Scientist: How does a binder cover greasy side chains and satisfy exposed backbone within one site? That is the problem on the 5'-nucleotidase yfbR from Bacillota, where helices lie beside loops.

The target sequence is: MRKRTSPFFAYMSRMKLIRRWGLMRNTREEDIAQHSLQVAMVAHALAVIRNREFGGQTDPEHVMALAVYHEAGEVITGDMPTPIKYFNPEIRKAYHAIEDVACHRLLDMLPEALRADYQPLLLQPREGEAHALVKAADKLCAYLKCVEEERSGNDEFRSAKAVTLKDIEAMGLPEVERFLQLFGQGFGQTLDELNQGGD

The starting minibinder is: SDIKELMKILVKLAKKKGNGNAKIIEKILELYEEGKEDEAVELAEKYLEKYVSNSQNAEFVSIAKEVIRKKGEEVYLILLIYIIIRSQ

Structure prediction before any mutation:
Amino acid sequence: MRKRTSPFFAYMSRMKLIRRWGLMRNTREEDIAQHSLQVAMVAHALAVIRNREFGGQTDPEHVMALAVYHEAGEVITGDMPTPIKYFNPEIRKAYHAIEDVACHRLLDMLPEALRADYQPLLLQPREGEAHALVKAADKLCAYLKCVEEERSGNDEFRSAKAVTLKDIEAMGLPEVERFLQLFGQGFGQTLDELNQGGD
Amino acid sequence: SDIKELMKILVKLAKKKGNGNAKIIEKILELYEEGKEDEAVELAEKYLEKYVSNSQNAEFVSIAKEVIRKKGEEVYLILLIYIIIRSQ
Repeated sequence: MRKRTSPFFAYMSRMKLIRRWGLMRNTREEDIAQHSLQVAMVAHALAVIRNREFGGQTDPEHVMALAVYHEAGEVITGDMPTPIKYFNPEIRKAYHAIEDVACHRLLDMLPEALRADYQPLLLQPREGEAHALVKAADKLCAYLKCVEEERSGNDEFRSAKAVTLKDIEAMGLPEVERFLQLFGQGFGQTLDELNQGGD
Repeated sequence: SDIKELMKILVKLAKKKGNGNAKIIEKILELYEEGKEDEAVELAEKYLEKYVSNSQNAEFVSIAKEVIRKKGEEVYLILLIYIIIRSQ
């Protein structure tokens, strides 16, 4: 009688089919599943740094869970690059409304008994400390992609690298600056370079 | 307008990337610049339906119509142009 199935996780599995950076020539393709995992790890680290060094009280596991699902709606809409999405307030509002409809459709796929647990993950507030850390992690990961592409010889990402770095600096978050201080040096290096220990 | 500027940027990027849909996007922009917004939208929708249709694009367009149709055809047109670009 409760034999009804749900396609929800089949839709989540499609994250690996959604390509990012569609306006750019990419040396290495990135999908939203790869991106979301990286954002989750970085967002968790930002929360830990904020708590340990800057007096924060943000739950790192909660921030990590939000990051995992922060682009879930894109399995319905596809990816939309930041330069289009945030070109002006009118486009931004339209995109957020589209994203809200997409995420509600995903939530409705879940059995009713599970919806309360997934609602905060799929319908995340666009405000507050946890949101700010996810957004910062997202921008950091975008910056790091640009660093990696540039080090692979792809000059097309040079402007995007400068813009994302400027956006990161404008956030004024000390945990982000600290993250780059502690961990930023190795990004874009080959495994051999990392293993050589950097003289 | 700033929407027209974004459309021009998208056309330039599509050409630079060698996107096979650059010509249709140029024609959509020409109609828009001539003040023929309804014709530009109709052309974009017709092209999507005929040549770049898939269930994800169809669902995105359906949601976009529901959410933004009455707020501004310019924003809707930008979204259609982007879908055309990404569908190569």

Colleague: Structures and binding changes alike are computed here, and none is measured. Each mutant is compared with the parent, meaning the best design so far.

Scientist: What is the expected effect of L6D with F60G?

Colleague: They are expected to diminish binding greatly. In binder helix 1, Asp6 still meets target Phe87, but puts a charge where leucine offered hydrocarbon. In helix 4, Gly60 lacks the ring that rested against target Thr77 and Ile98. Either mutation could spoil the hydrophobic fit.

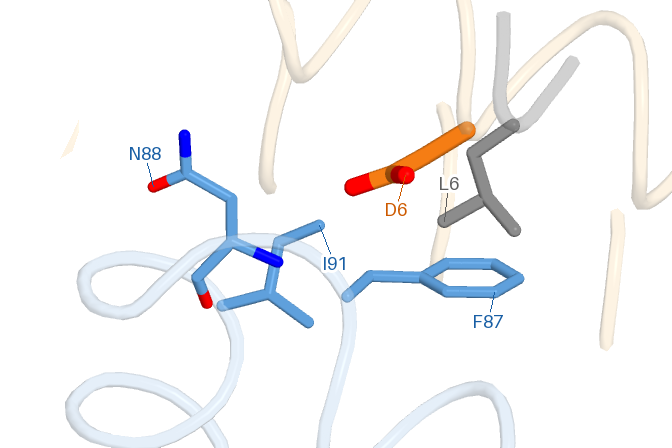
L6D is shown near target Phe87, Asn88 and Ile91, with the old side chain gray, the new one orange and target residues blue. The close-ups each come from a single predicted structure, whose polar contacts are dashed; the text follows the consensus of the predictions, so the two can differ.

Scientist: Would the L10V, V67I mutant bind better or worse than the parent?

Colleague: Far worse, by prediction. Shortening Leu10 in binder helix 1 keeps target Ile84 but gives up Leu23. In helix 4, Ile67 reaches target Val101 as well as Ala97 and Ile98. Lost reach or awkward beta-branching may outweigh that gain.

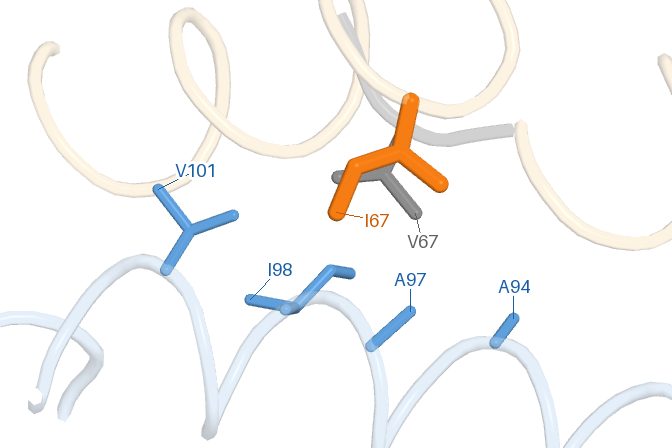
V67I is shown with target Ala94, Ala97, Ile98 and Val101.

Scientist: Does binding rise after I63D and Y82V?

Colleague: No, predicted binding falls sharply. Ile63 in binder helix 4 trades packing against target Ile98, Val101, Ala102 and Arg105 for a salt bridge to that arginine. Tyr82 in helix 5 spans target Leu23, Met80, Pro81 and Ile84 and hydrogen-bonds to the Asp79 backbone, whereas valine keeps only Met80. The binder also shifts, and lost burial probably contributes to the fall.

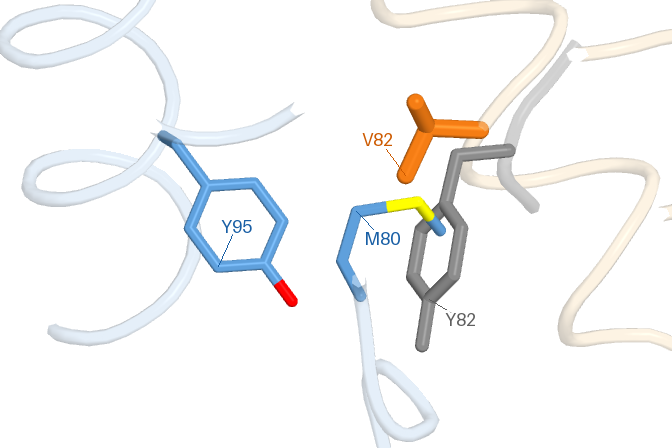
Y82V is shown with target Met80 and Tyr95, the old binder overlaid on the new pose.

Scientist: What happens to affinity with K17R and E45D?

Colleague: Predicted affinity rises, and this mutant becomes the parent. In binder helix 1, Lys17 hydrogen-bonds to the target's Gly22 backbone, while the longer arginine forms a salt bridge with target Glu156. Binder Ile78 also gains target Ile91, though binder Tyr82 loses its backbone bond. Position 45 in helix 3 has no lasting target contact either way, so the bridge is a plausible cause, but neither mutation is tested alone.

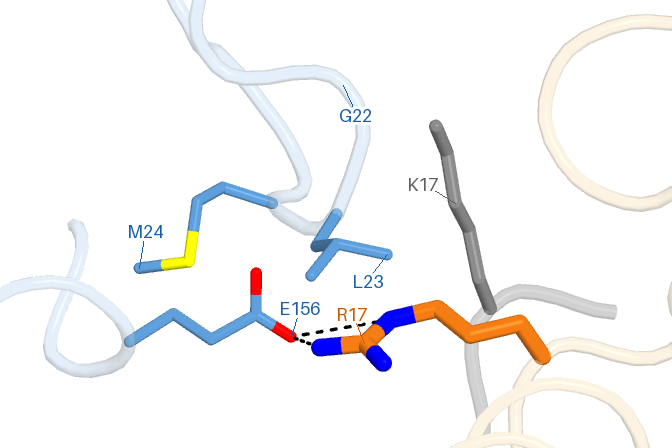
K17R is shown with target Gly22, Leu23, Met24 and Glu156.

Scientist: In what direction, if any, would Q56P with R86M move binding?

Colleague: Steeply downward, in the model. Gln56 in binder helix 4 lies against target Thr77, while proline only grazes target Arg14. Arg86 in helix 5 hydrogen-bonds to the target backbone at Thr77 and Asp79. Methionine's side chain cannot donate such bonds and just brushes Gly78, so the grip on this loop probably loosens.

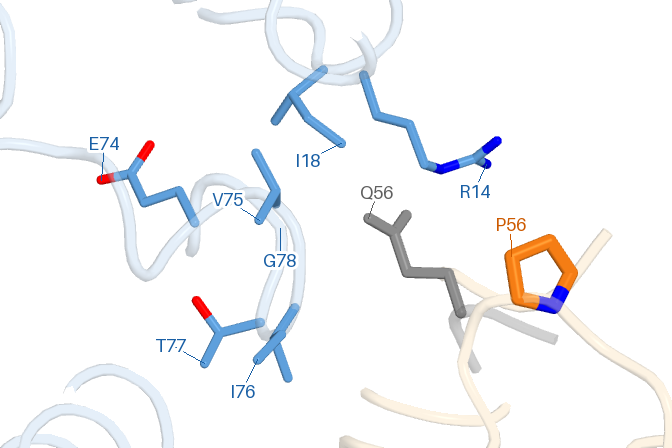
Q56P is shown with target Arg14, Ile18 and Glu74 through Gly78.

Scientist: Are E59I and V75H tolerated without loss of affinity?

Colleague: No, much predicted affinity is lost. In the parent, Glu59 of helix 4 touches target Ile76 and pairs with Arg105, while Val75 of helix 5 meets target Glu90 and Ile91. The mutant cannot be placed reliably on the target, so no new contacts explain the loss.

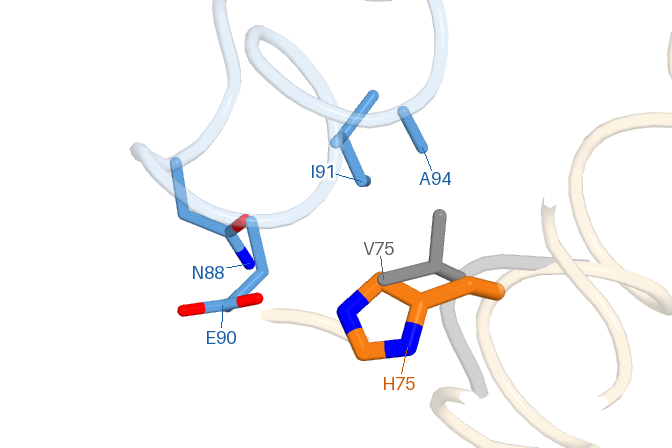
V75H is shown with target Asn88, Glu90, Ile91 and Ala94.

Scientist: What effect is expected from E59W with F60H?

Colleague: Binding is expected to drop greatly. These helix 4 mutations remove the charge that pairs with target Arg105 and put a more polar ring where phenylalanine meets target Thr77, Met80 and Ile98. That may suit the patch poorly, but the mutant's placement is again uncertain.

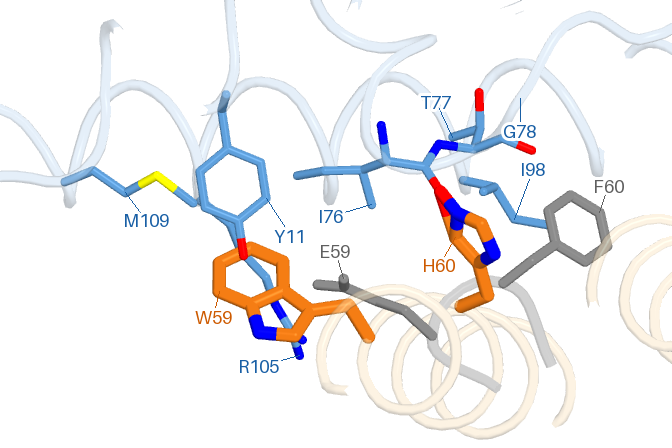
F60H and E59W are shown with target residues including Ile76, Thr77, Ile98 and Arg105.

Scientist: Would Y82M with R86M bind better or worse than the parent?

Colleague: Much worse, as computed. In binder helix 5, Met82 keeps target Met80 and Ile84 but misses Leu23 and Pro81, and Met86 gives up arginine's backbone bonds. Binder Arg17 also loses its salt bridge. Flexible hydrophobic chains seem a poor replacement for this pairing of a broad ring and a donor.

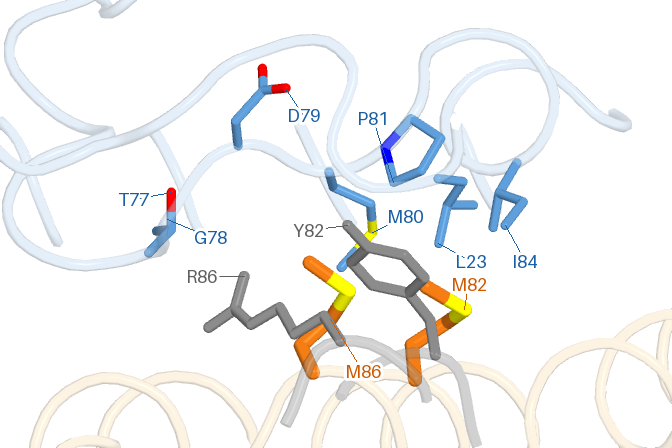
Y82M and R86M are shown with target Leu23, Thr77 through Pro81, and Ile84.

Scientist: Determine whether binding rises after F60M and R86W.

Colleague: No, it falls heavily in the prediction. The binder loses the ring beside target Ile98 and the arginine that bonds to the target loop. Rigid tryptophan may be unable to mimic arginine, but there is no trustworthy pose to check this against.

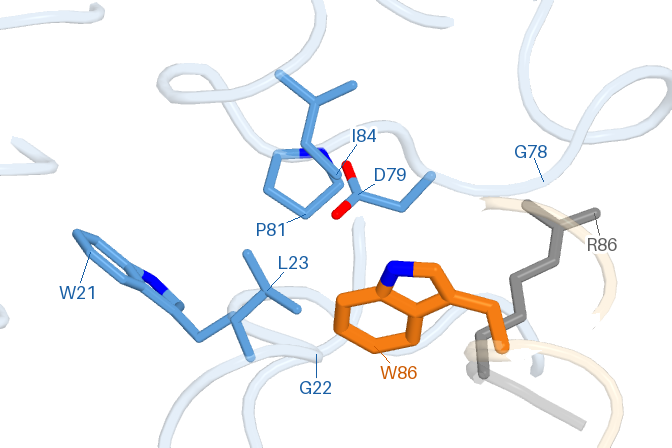
R86W is shown near target Trp21, Leu23, Gly78 and Asp79, the mutant overlaid on the earlier design's pose.

Scientist: What happens to affinity when E59N and G72K are introduced?

Colleague: Modelled affinity rises, and both mutations join the parent. Binder Asn59 keeps target Ile76 but drops the Arg105 salt bridge, which thus appears dispensable. Lys72, in a binder loop, grazes target Glu90 where glycine had no stable contact, and binder Ile3 gains target Phe87. Attraction to Glu90 might help, but the contacts do not clearly explain the gain.

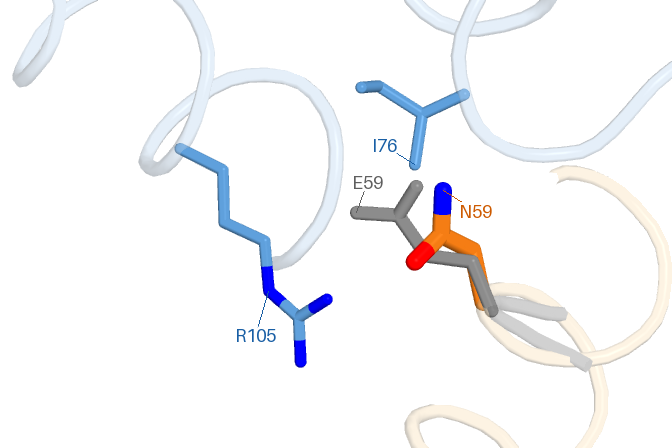
E59N is shown with target Ile76 and Arg105.

Scientist: Which way, if any, would L79F with R86M move binding?

Colleague: Far downward, by prediction. In binder helix 5, Leu79 touches only target Met80, and phenylalanine adds Ile91, Ala94, Tyr95 and Ile98. However, Met86 lets go of the target loop, and helix 1 contacts rearrange. The extra packing apparently cannot make up for this, or the bulk itself disturbs the fit.

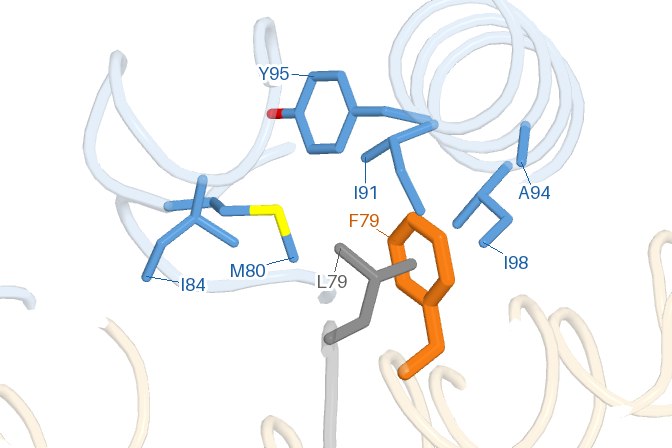
L79F is shown with target Met80, Ile84, Ile91, Ala94, Tyr95 and Ile98.

Scientist: Is I68V with L79K tolerated?

Colleague: No, computed affinity drops a long way. Trimming the binder's loop residue Ile68 loses target Ala94. Binder Lys79 keeps target Met80 and adds a hydrogen bond to the Asp79 backbone, but holding a charge in such greasy surroundings may be costly.

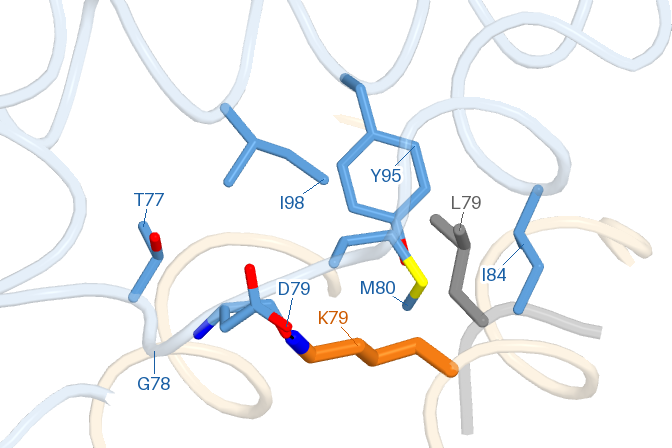
L79K is shown with target residues including Asp79, Met80, Tyr95 and Ile98.

Scientist: What should we expect from D2E with Y82M?

Colleague: Greatly diminished binding is expected. Position 2 in binder helix 1 swaps contact with target Phe87 for a hydrogen bond to Asn88. Met82 holds target Met80, Pro81 and Ile84 but again misses Leu23. In both Y82M mutants, binder Leu10 also leaves Leu23 and Arg17 loses its bridge, suggesting that tyrosine helps seat helix 1.

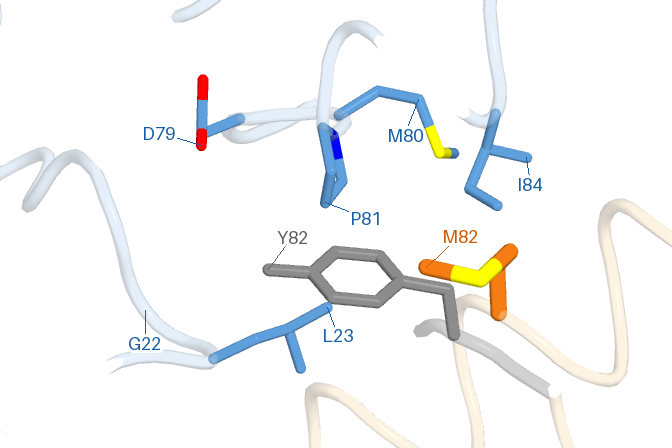
Y82M is shown with target residues including Leu23, Met80, Pro81 and Ile84.

Scientist: Would the V67I, R86H mutant bind better or worse?

Colleague: Far worse than the parent, in the model. Binder Ile67 keeps target Ala97 but loses Ile98. His86 still bonds to the target's Asp79 backbone but only touches Thr77, and the binder shifts. Histidine may be too short, although V67I also appears in an earlier losing pair.

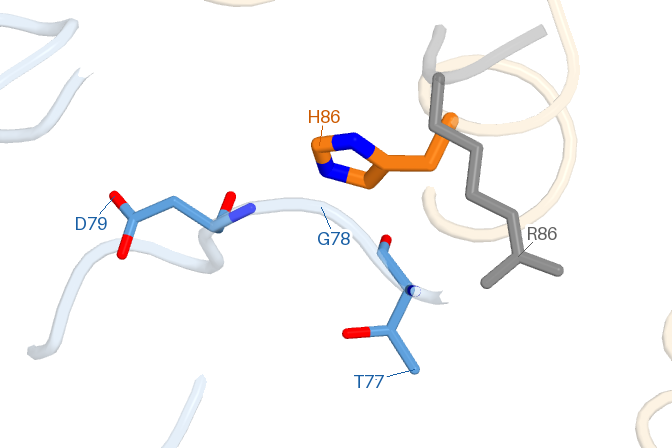
R86H is shown with target Thr77, Gly78 and Asp79, the old binder overlaid on the new pose.

Scientist: Does binding rise after D2W and V67L?

Colleague: No, predicted binding falls, though less severely. Binder Trp2 spreads beyond target Phe87 to Asn88, Glu90 and Ile91, and Leu67 keeps valine's partners. Meanwhile binder Ile3 loses target Phe87 and Ile91, so tryptophan may be displacing its neighbour.

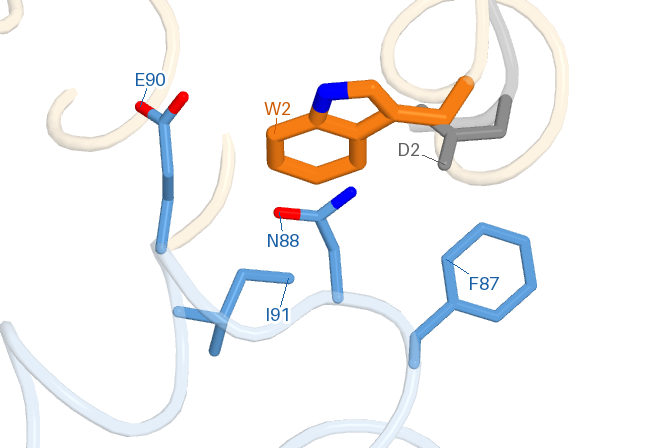
D2W is shown with target Phe87, Asn88, Glu90 and Ile91.

Scientist: Which design is best overall?

Colleague: The one carrying K17R, E45D, E59N and G72K. It is predicted to bind far better than the start, with a confidently modelled interface.

Its sequence is: SDIKELMKILVKLAKKRGNGNAKIIEKILELYEEGKEDEAVELADKYLEKYVSNSQNANFVSIAKEVIRKKKEEVYLILLIYIIIRSQ

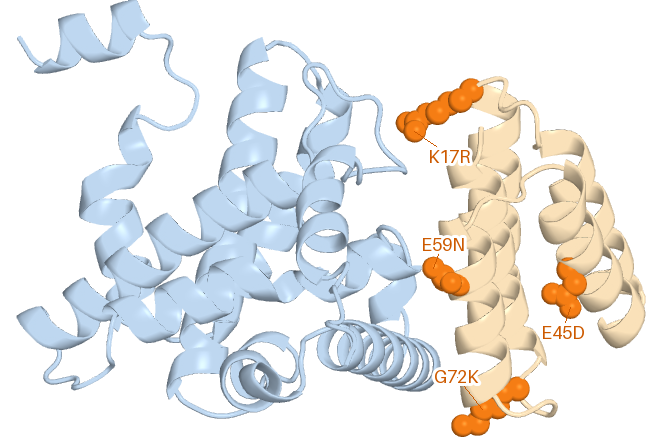
The final complex shows the target in pale blue and the binder in pale orange, with side chains that differ from the start as orange spheres.

Scientist: What does this target want from a binder?

Colleague: The predictions favor a fitted hydrophobic face with polar anchors, though paired mutations leave individual roles inferred. Binder Ile3, Leu6 and Leu10 cover target Phe87, Ile91, Ile84 and Leu23, while binder Phe60, Ile63 and Val67 surround target Ile98. For the target's loops, they favor a broad tyrosine ring at 82 and an arginine at 86 donating to backbone. Arginine at 17 can reach target Glu156, and position 59 need not be charged. They disfavor shrinking the hydrophobic side chains, putting charges among them, and adding bulk at the expense of existing contacts.